# Side-chain replacements in a minibinder against a polyketide cyclase

The starting design is a 63-residue minibinder that lays its first helix and third strand across a largely hydrophobic stretch of β-sheet on its target, a polyketide cyclase.

Target sequence: MIQGHLVTFDTLDFTVFSNQQWTRLHESHSKDIKVYWPDGHMTQGIDVHIQDLKALFVYAPDTRIKEHPIRFGSGNFTAVTGVFEGTFTKPMPIGNGKFIQPTGRAFKMPMATMGIWENGVMVEEHLFWDNQTYMKQIGLAK

Starting binder: MSKKEQMIEFFNEFVEAMKENGMKGAKVTIIEDKKEGYLILKLFAYKEGEPIQLDVANKIKVN

Here is the predicted structure of the unmutated complex.
Amino acid sequence: MIQGHLVTFDTLDFTVFSNQQWTRLHESHSKDIKVYWPDGHMTQGIDVHIQDLKALFVYAPDTRIKEHPIRFGSGNFTAVTGVFEGTFTKPMPIGNGKFIQPTGRAFKMPMATMGIWENGVMVEEHLFWDNQTYMKQIGLAK
Amino acid sequence: MSKKEQMIEFFNEFVEAMKENGMKGAKVTIIEDKKEGYLILKLFAYKEGEPIQLDVANKIKVN
């Protein structure tokens, strides 16, 4: 069961997310999935989460996760580490019809994800990264 | 056990797993904000010979 969750999460990151296979997100996420983002906001619902994931690829279409160097499970919880990679090559929408023009800079950012699982899918997903480091890497902060 | 207690216990186990897998300086720092009802979790670890270290944080709503 714990190994099944970790394999499902590997497939989510390496295949489903990295190849933009959004019709397969239900394999790892419940319909009412709660996603907790690093800034502390929460979204609920798999369709909302799909839209949030799609938005990442708008300005960095080569976004991918290739490995989980550390993978751990206990009970109905999992945690993995990963590396979030891509390049800022397309305009980034920032609302009101405005865009930030791409810097062409690559990012390679450490992250972690904790999952809480029921019936073979996550019901909660908690995302960990440093937004300031991300912004520095892509050229939008010092 | 409450969700908060379960999450704290899980992260302590995760830190021990990181140490058992050769991570150096592995630790979690847990700060409870009772006023706002969330936990601030900071994860730190690195592995010798690898260029990337884990130095990340999140807020987790606990109610």
């Amino acid at each position: 069961m714990i190994q099944g969750h970790l394999v499902t999460f590997d497939t989510l990151d390496f295949t489903v997310f990295s190849n933009q296979q959004w019709t397969r997100l239900h394999e790892s996420h419940s319909k009412d999935i709660k996603v907790y983002w690093p800034d502390g906001h929460m979204t609920q619902g798999i369709d909302v989460h799909i839209q949030d994931l799609k938005a990442l690829f708008v300005y960095a279409p080569d976004t991918r996760i290739k490995e989980h160097p550390i993978r751990f499970g206990s009970g109905n919880f999992t945690a993995v580490t990963g590396v979030f990679e891509g390049t800022f090559t397309k305009p980034m929408p920032i609302g009101n019809g405005k865009f930030i023009q791409p810097t062409g800079r690559a990012f390679k950012m450490p992250m972690a994800t904790m999952g809480i699982w029921e019936n073979g899918v996550m019901v909660e997903e908690h995302l960990f990264w440093d937004n300031q480091t991300y912004m520095k890497q892509i050229g939008l902060a010092k | 056990m409450s969700k908060k207690e379960q999450m704290i216990e899980f992260f302590n186990e995760f830190v021990e797993a990181m140490k058992e897998n050769g991570m150096k300086g592995a630790k979690v720092t847990i700060i409870e904000d009772k006023k706002e009802g969330y936990l601030i979790l900071k994860l730190f670890a690195y592995k010798e010979g690898e260029p990337i270290q884990l130095d990340v944080a999140n807020k987790i709503k606990v109610n």

All structures and effects on binding here are computed, reflecting how a prediction model judges the interface, and none is measured.

On binder helix 1, Met7, Phe10, Phe11 and Phe14 cover a patch that includes target Phe72, Phe77, Ala79 and Met114, while binder Lys3 forms a salt bridge with target Glu124. Strands 2 and 3 gather around target Phe128, and binder Asn58 hydrogen-bonds to the backbone of target Leu127. Each variant below is made from, and compared with, the best design so far.

## F10M/N58M

Together, F10M and N58M reduce predicted binding. Methionine replaces both the helix ring lying between target Phe72 and Phe77 and the strand 3 amide that bonds to target Leu127. Either loss could matter, and the variant has no reliable pose to inspect.

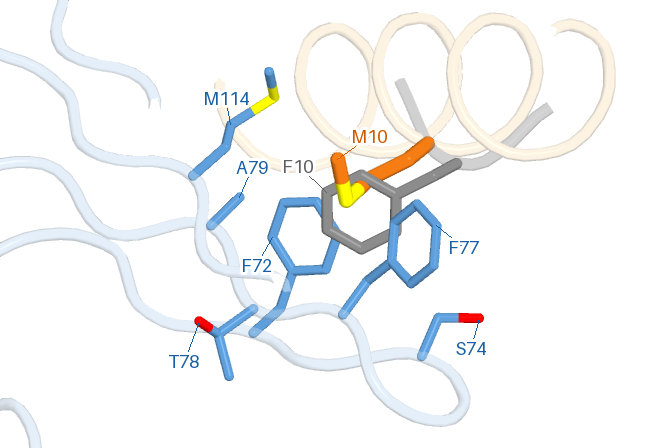
F10M near target Phe72, Phe77 and Met114, with the old side chain gray, the new one orange and target residues blue. Throughout, dashed lines are the polar contacts of just the one model drawn; the text counts only contacts that most of the models share.

## F10Y

F10Y is predicted to diminish binding. Tyrosine adds only a hydroxyl, which may be hard to fit or bury against this mostly nonpolar patch. That remains an inference, since the binder cannot be placed with confidence.

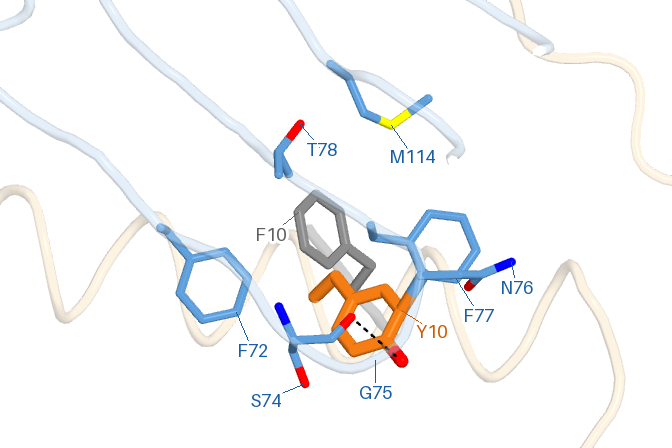
F10Y beside target Phe72, Ser74, Phe77 and Met114.

## L43I

With L43I, predicted binding is essentially unchanged. Either isomer rests against target Phe128 from strand 2, and losing the contacts of binder Phe11 with that ring and binder Ile52 with target Val83 has little apparent cost. Leu43 stays.

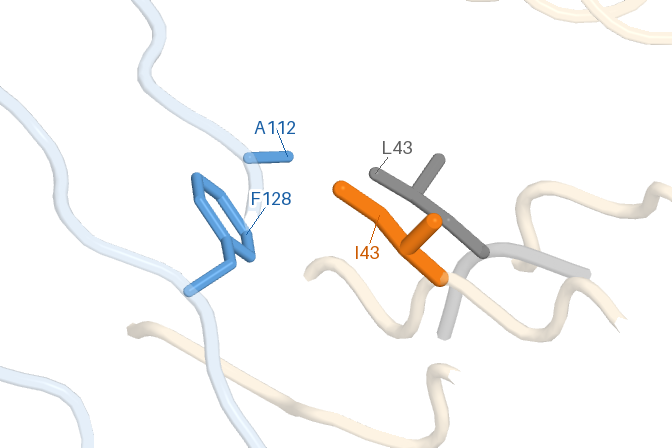
L43I with target Ala112 and Phe128.

## F14T/K59M

Predicted binding falls with F14T/K59M. Binder Phe14 originally covers target Phe72 and Ala79, while Lys59 on strand 3 lies against target Gly40. Small, polar threonine probably covers less of that surface, but no dependable pose emerges and the two effects cannot be separated.

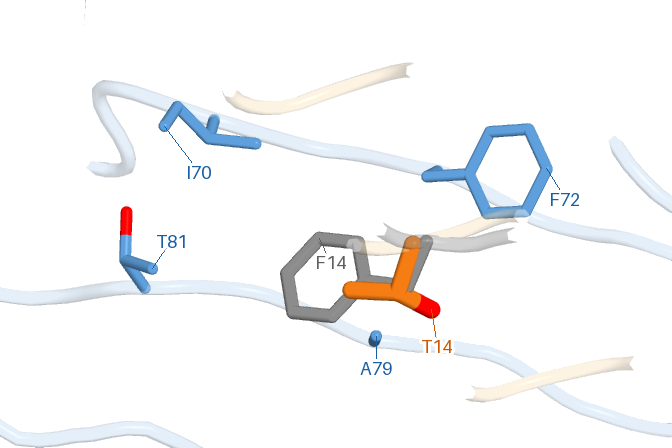
F14T among target Ile70, Phe72, Ala79 and Thr81.

## M18Y/K59M

M18Y/K59M also reduces predicted binding. A rigid tyrosine replaces the flexible helix methionine touching target Ile70, and the new contacts are uncertain. K59M is shared with the previous variant, which makes it a suspect, though neither pair isolates it.

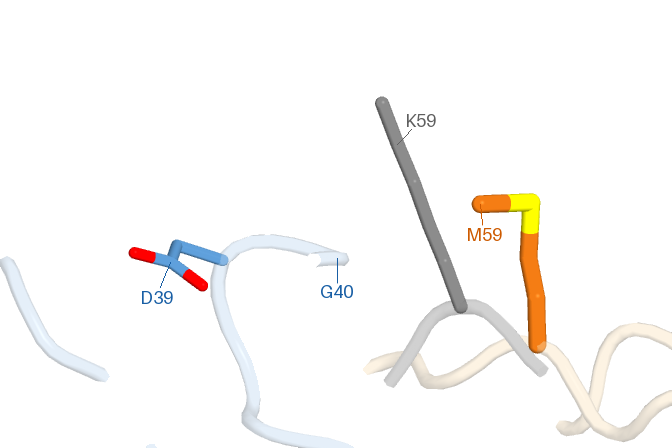
K59M next to target Asp39 and Gly40.

## A17T/A57Q

A17T/A57Q is predicted to boost binding greatly, and both replacements are carried forward. On the helix, Thr17 meets target Phe72 as alanine did. On strand 3, Gln57 only grazes target Pro38, Leu127 and Phe128, a contact as marginal as alanine's.

The clearer changes lie elsewhere. Binder Lys59 gains a backbone hydrogen bond to target His126, and binder Phe14 and Ile60 reach target Val80 and Met114, respectively. Binder Glu13 loses its hydrogen bond to target Ser74, and binder Ile52 leaves target Val83. Better overall seating may explain the gain, but neither replacement can take sole credit.

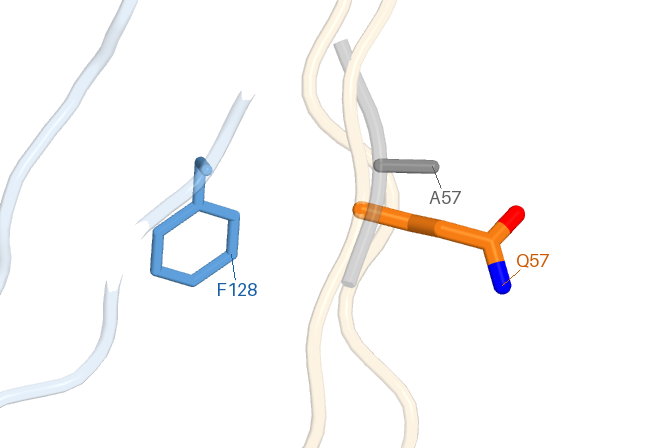
A57Q alongside target Phe128.

## F14A/Y38E

Predicted binding drops sharply with F14A/Y38E. Alanine removes the ring covering target Phe72, Ala79 and Val80, while glutamate puts a charge on strand 2 where tyrosine only brushed target Tyr36. The lost helix packing seems the likelier cause, although this is a paired change with no trustworthy pose.

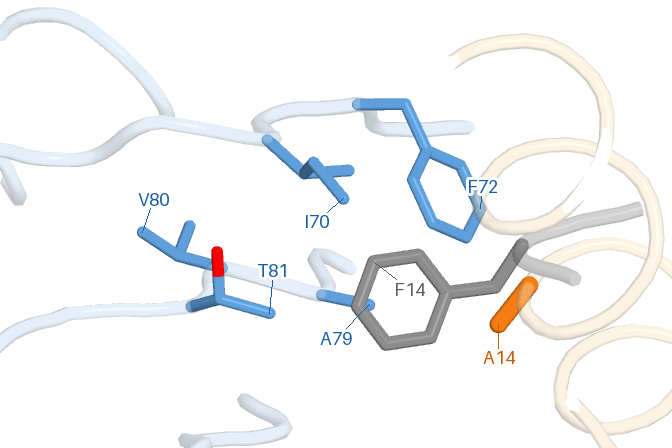
F14A facing target Phe72, Ala79 and Val80.

## Q53V

Q53V diminishes predicted binding. Both glutamine and valine at this loop position make only glancing contact with target Pro110, so the contacts do not explain the result.

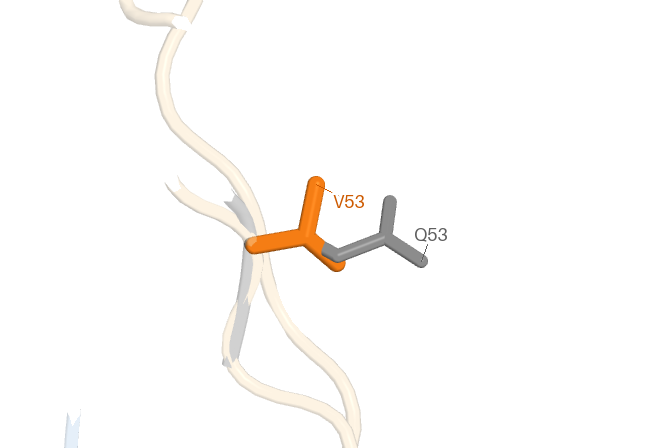
Q53V, with no target residue near enough to draw.

## F10I/I60T

For F10I/I60T, predicted binding is reduced. Binder Ile10 keeps only target Phe72 and Phe77 from the ring's broad footprint. On strand 3, Thr60 gives up target Met114, touches target Tyr36 and hydrogen-bonds to target His126, while binder Lys59 loses its backbone bond to that histidine. The new polar contact apparently fails to offset the losses, which could stem from either replacement.

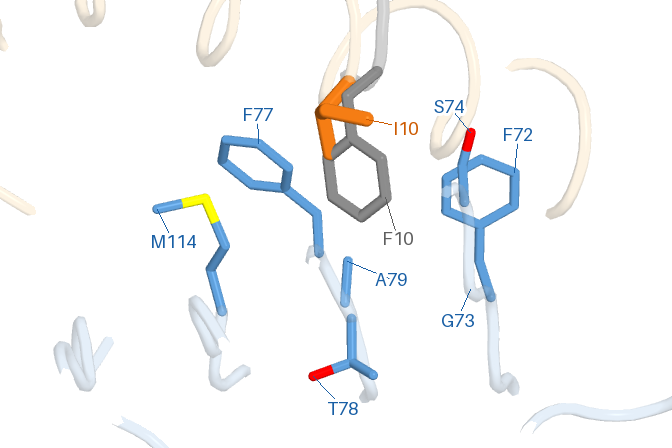
F10I against target Phe72, Phe77, Ala79 and Met114.

## Q57L

Q57L is predicted to diminish binding severely. Leucine retains only a faint contact with target Pro38. Nearby, binder Asn58 loses a hydrogen bond to the backbone of target Tyr36, and binder Leu43 comes off target Phe128. Gln57 may therefore help position its neighbors despite touching little itself.

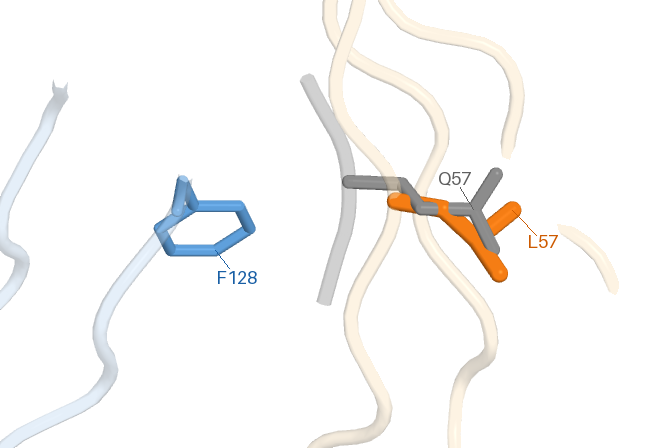
Q57L near target Phe128.

## M7G

A large reduction in predicted binding follows M7G. Methionine lies against target Phe77 and Met114, whereas glycine hardly reaches the former. Glycine also favors helices poorly, so lost packing and a looser helix could both contribute.

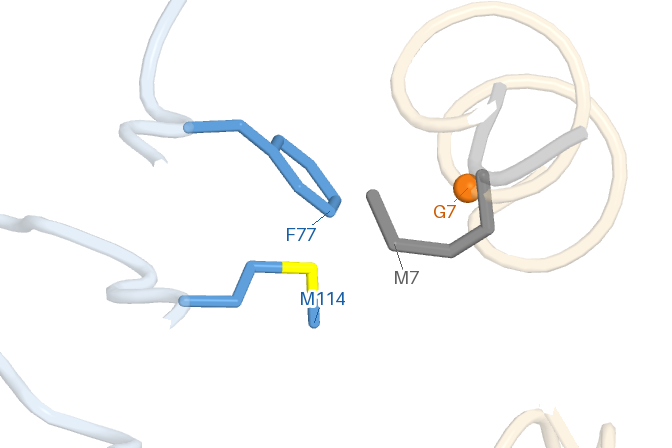
M7G with target Phe77 and Met114.

## D55A

D55A strongly reduces predicted binding. This strand 3 position only skims target Asp130 before and after, although binder Ile60 loses its contact with target Met114. The local contacts do not account for so large an effect.

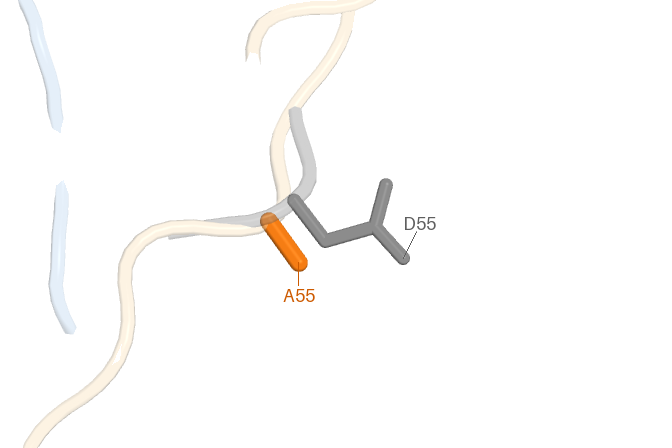
D55A, with no target residue within drawing distance.

## L41V

Predicted binding improves with L41V, which joins the best design so far. Leu41 on strand 2 has only a marginal contact with target Phe128 in the A17T/A57Q background, while valine settles against the ring. Its compact, β-branched shape suits a strand and may allow a closer fit.

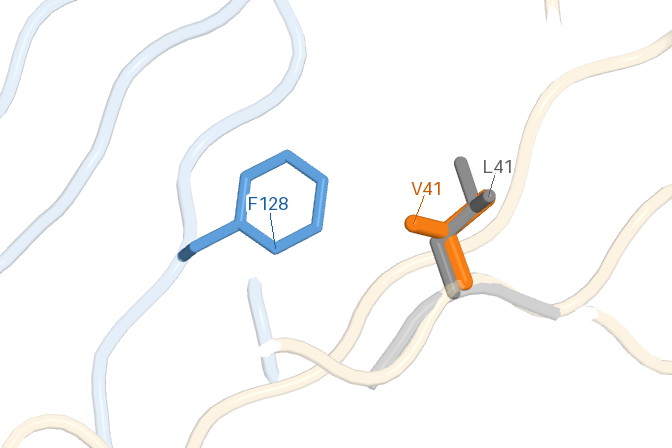
L41V beside target Phe128.

## Q6S/I60R

Q6S/I60R is predicted to diminish binding substantially. Ser6 on the helix keeps glutamine's contact with target Phe77. Binder Arg60 trades target Met114 for Tyr36 and hydrogen-bonds to target His126, while binder Lys59 loses its bond to the backbone of target Gly40. As with threonine, a polar residue at position 60 may be a poor match, but both cases include a second replacement.

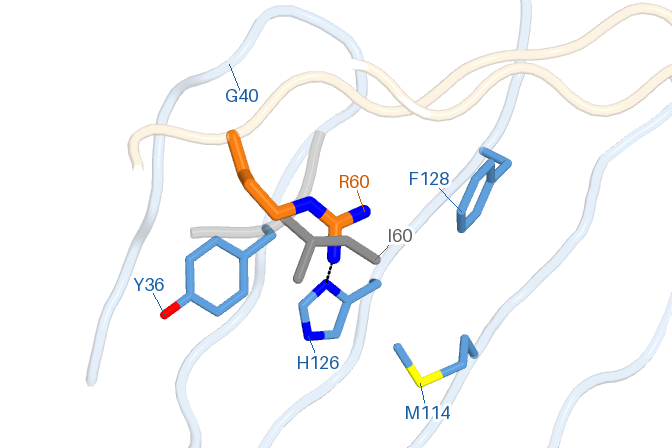
I60R near target Tyr36, Met114 and His126, with the old binder laid onto the new pose.

## F10V

F10V leaves predicted binding about the same, and Phe10 is retained. Valine keeps only target Phe77 from the ring's contacts, but binder Met7 picks up target Met114, and binder Phe14 shifts from target Phe72 toward Thr81 and Ala112. This repacking may compensate, so an aromatic ring at position 10 appears dispensable in this background.

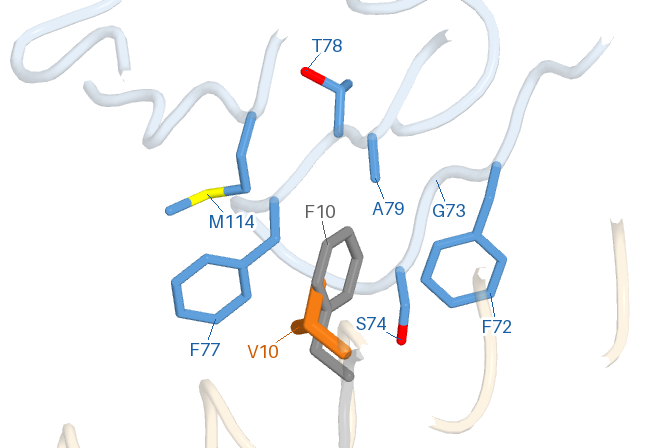
F10V among target Phe72, Phe77, Ala79 and Met114.

## N58Y

With N58Y, predicted binding is greatly reduced. Binder Asn58 hydrogen-bonds to the backbones of target Tyr36 and Leu127 while resting against target Phe128. Bulky tyrosine probably cannot reproduce that compact bridge, and no convincing bound arrangement is found.

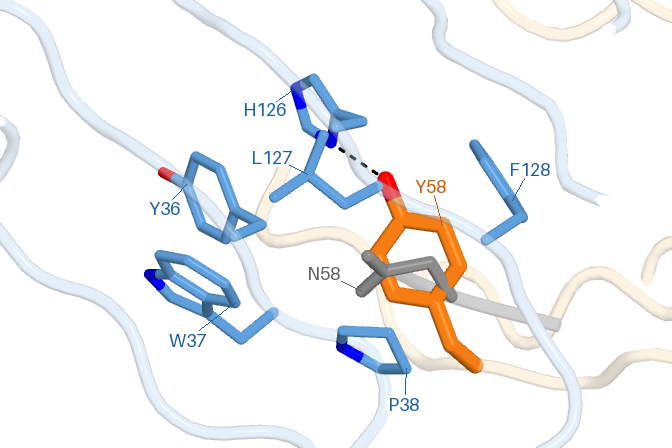
N58Y surrounded by target Tyr36, Leu127 and Phe128.

## I60L

I60L lowers predicted binding. Leucine keeps target His126 but exchanges Met114 for Phe128, and neighboring binder Lys59 loses its hydrogen bonds to target Gly40 and His126. Hydrophobicity alone seems insufficient here, and isoleucine's shape may help align the strand.

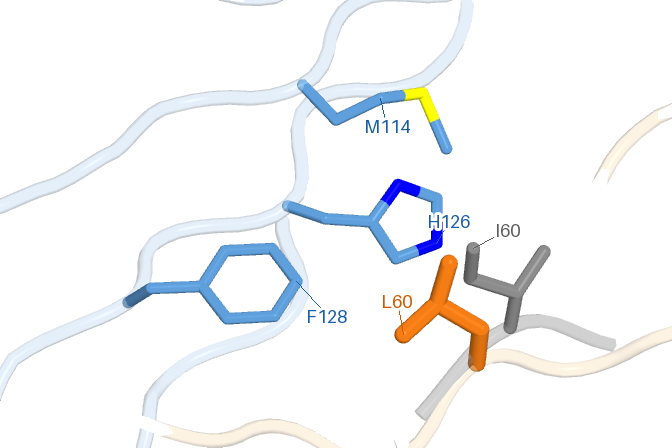
I60L with target Met114, His126 and Phe128.

## Q53P

Q53P is predicted to boost binding and is kept. Proline, like glutamine, scarcely touches target Pro110, but binder Ile52 gains target Thr133, while binder Met18 leaves target Ile70. Proline may hold the loop in a useful shape that glutamine and valine do not enforce.

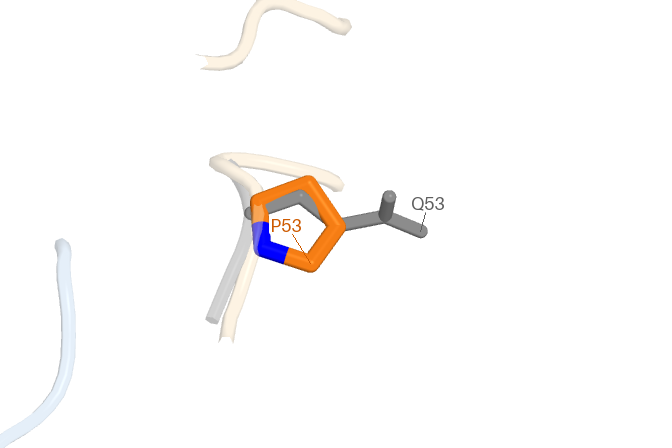
Q53P, with no target residue close enough to show.

## A17T/L41V/Q53P/A57Q and what the target wants

The best design overall carries these four replacements, with a confidently modelled interface and predicted binding far better than at the start.

Final binder: MSKKEQMIEFFNEFVETMKENGMKGAKVTIIEDKKEGYLIVKLFAYKEGEPIPLDVQNKIKVN

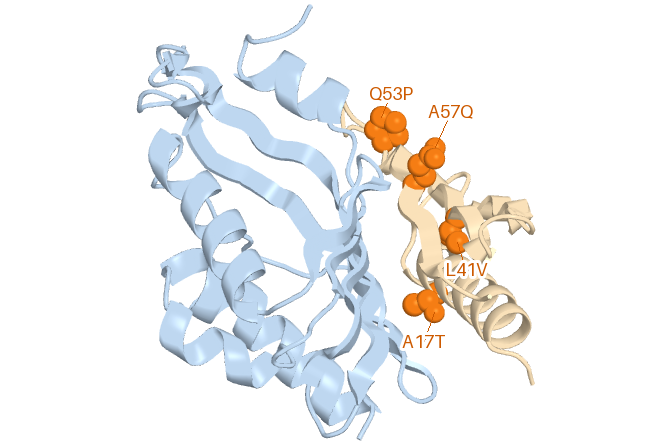
The final complex, with the target pale blue, the binder pale orange and side chains that differ from the start as orange spheres.

The predictions favor a hydrophobic helix face over target Phe72, Phe77, Ala79 and Met114, with methionine at binder position 7 and probably a large ring at 14. Position 10 accepts phenylalanine or, in the background tested, valine. Around target Phe128, they favor aliphatic binder residues: valine at 41, and leucine or isoleucine at 43.

Along binder strand 3, they favor a small amide at 58 to bridge the target backbone, and isoleucine at 60 beside the hydrogen-bonding Lys59. Binder Pro53, Asp55 and Gln57 are preferred to the alternatives tried despite little direct contact, while Thr17 is supported only as part of a pair.

On the binder, the predictions argue against glycine at 7, tyrosine at 10 or 58, valine at 53, alanine at 55 and leucine at 57 or 60, and more tentatively against polar side chains at 60.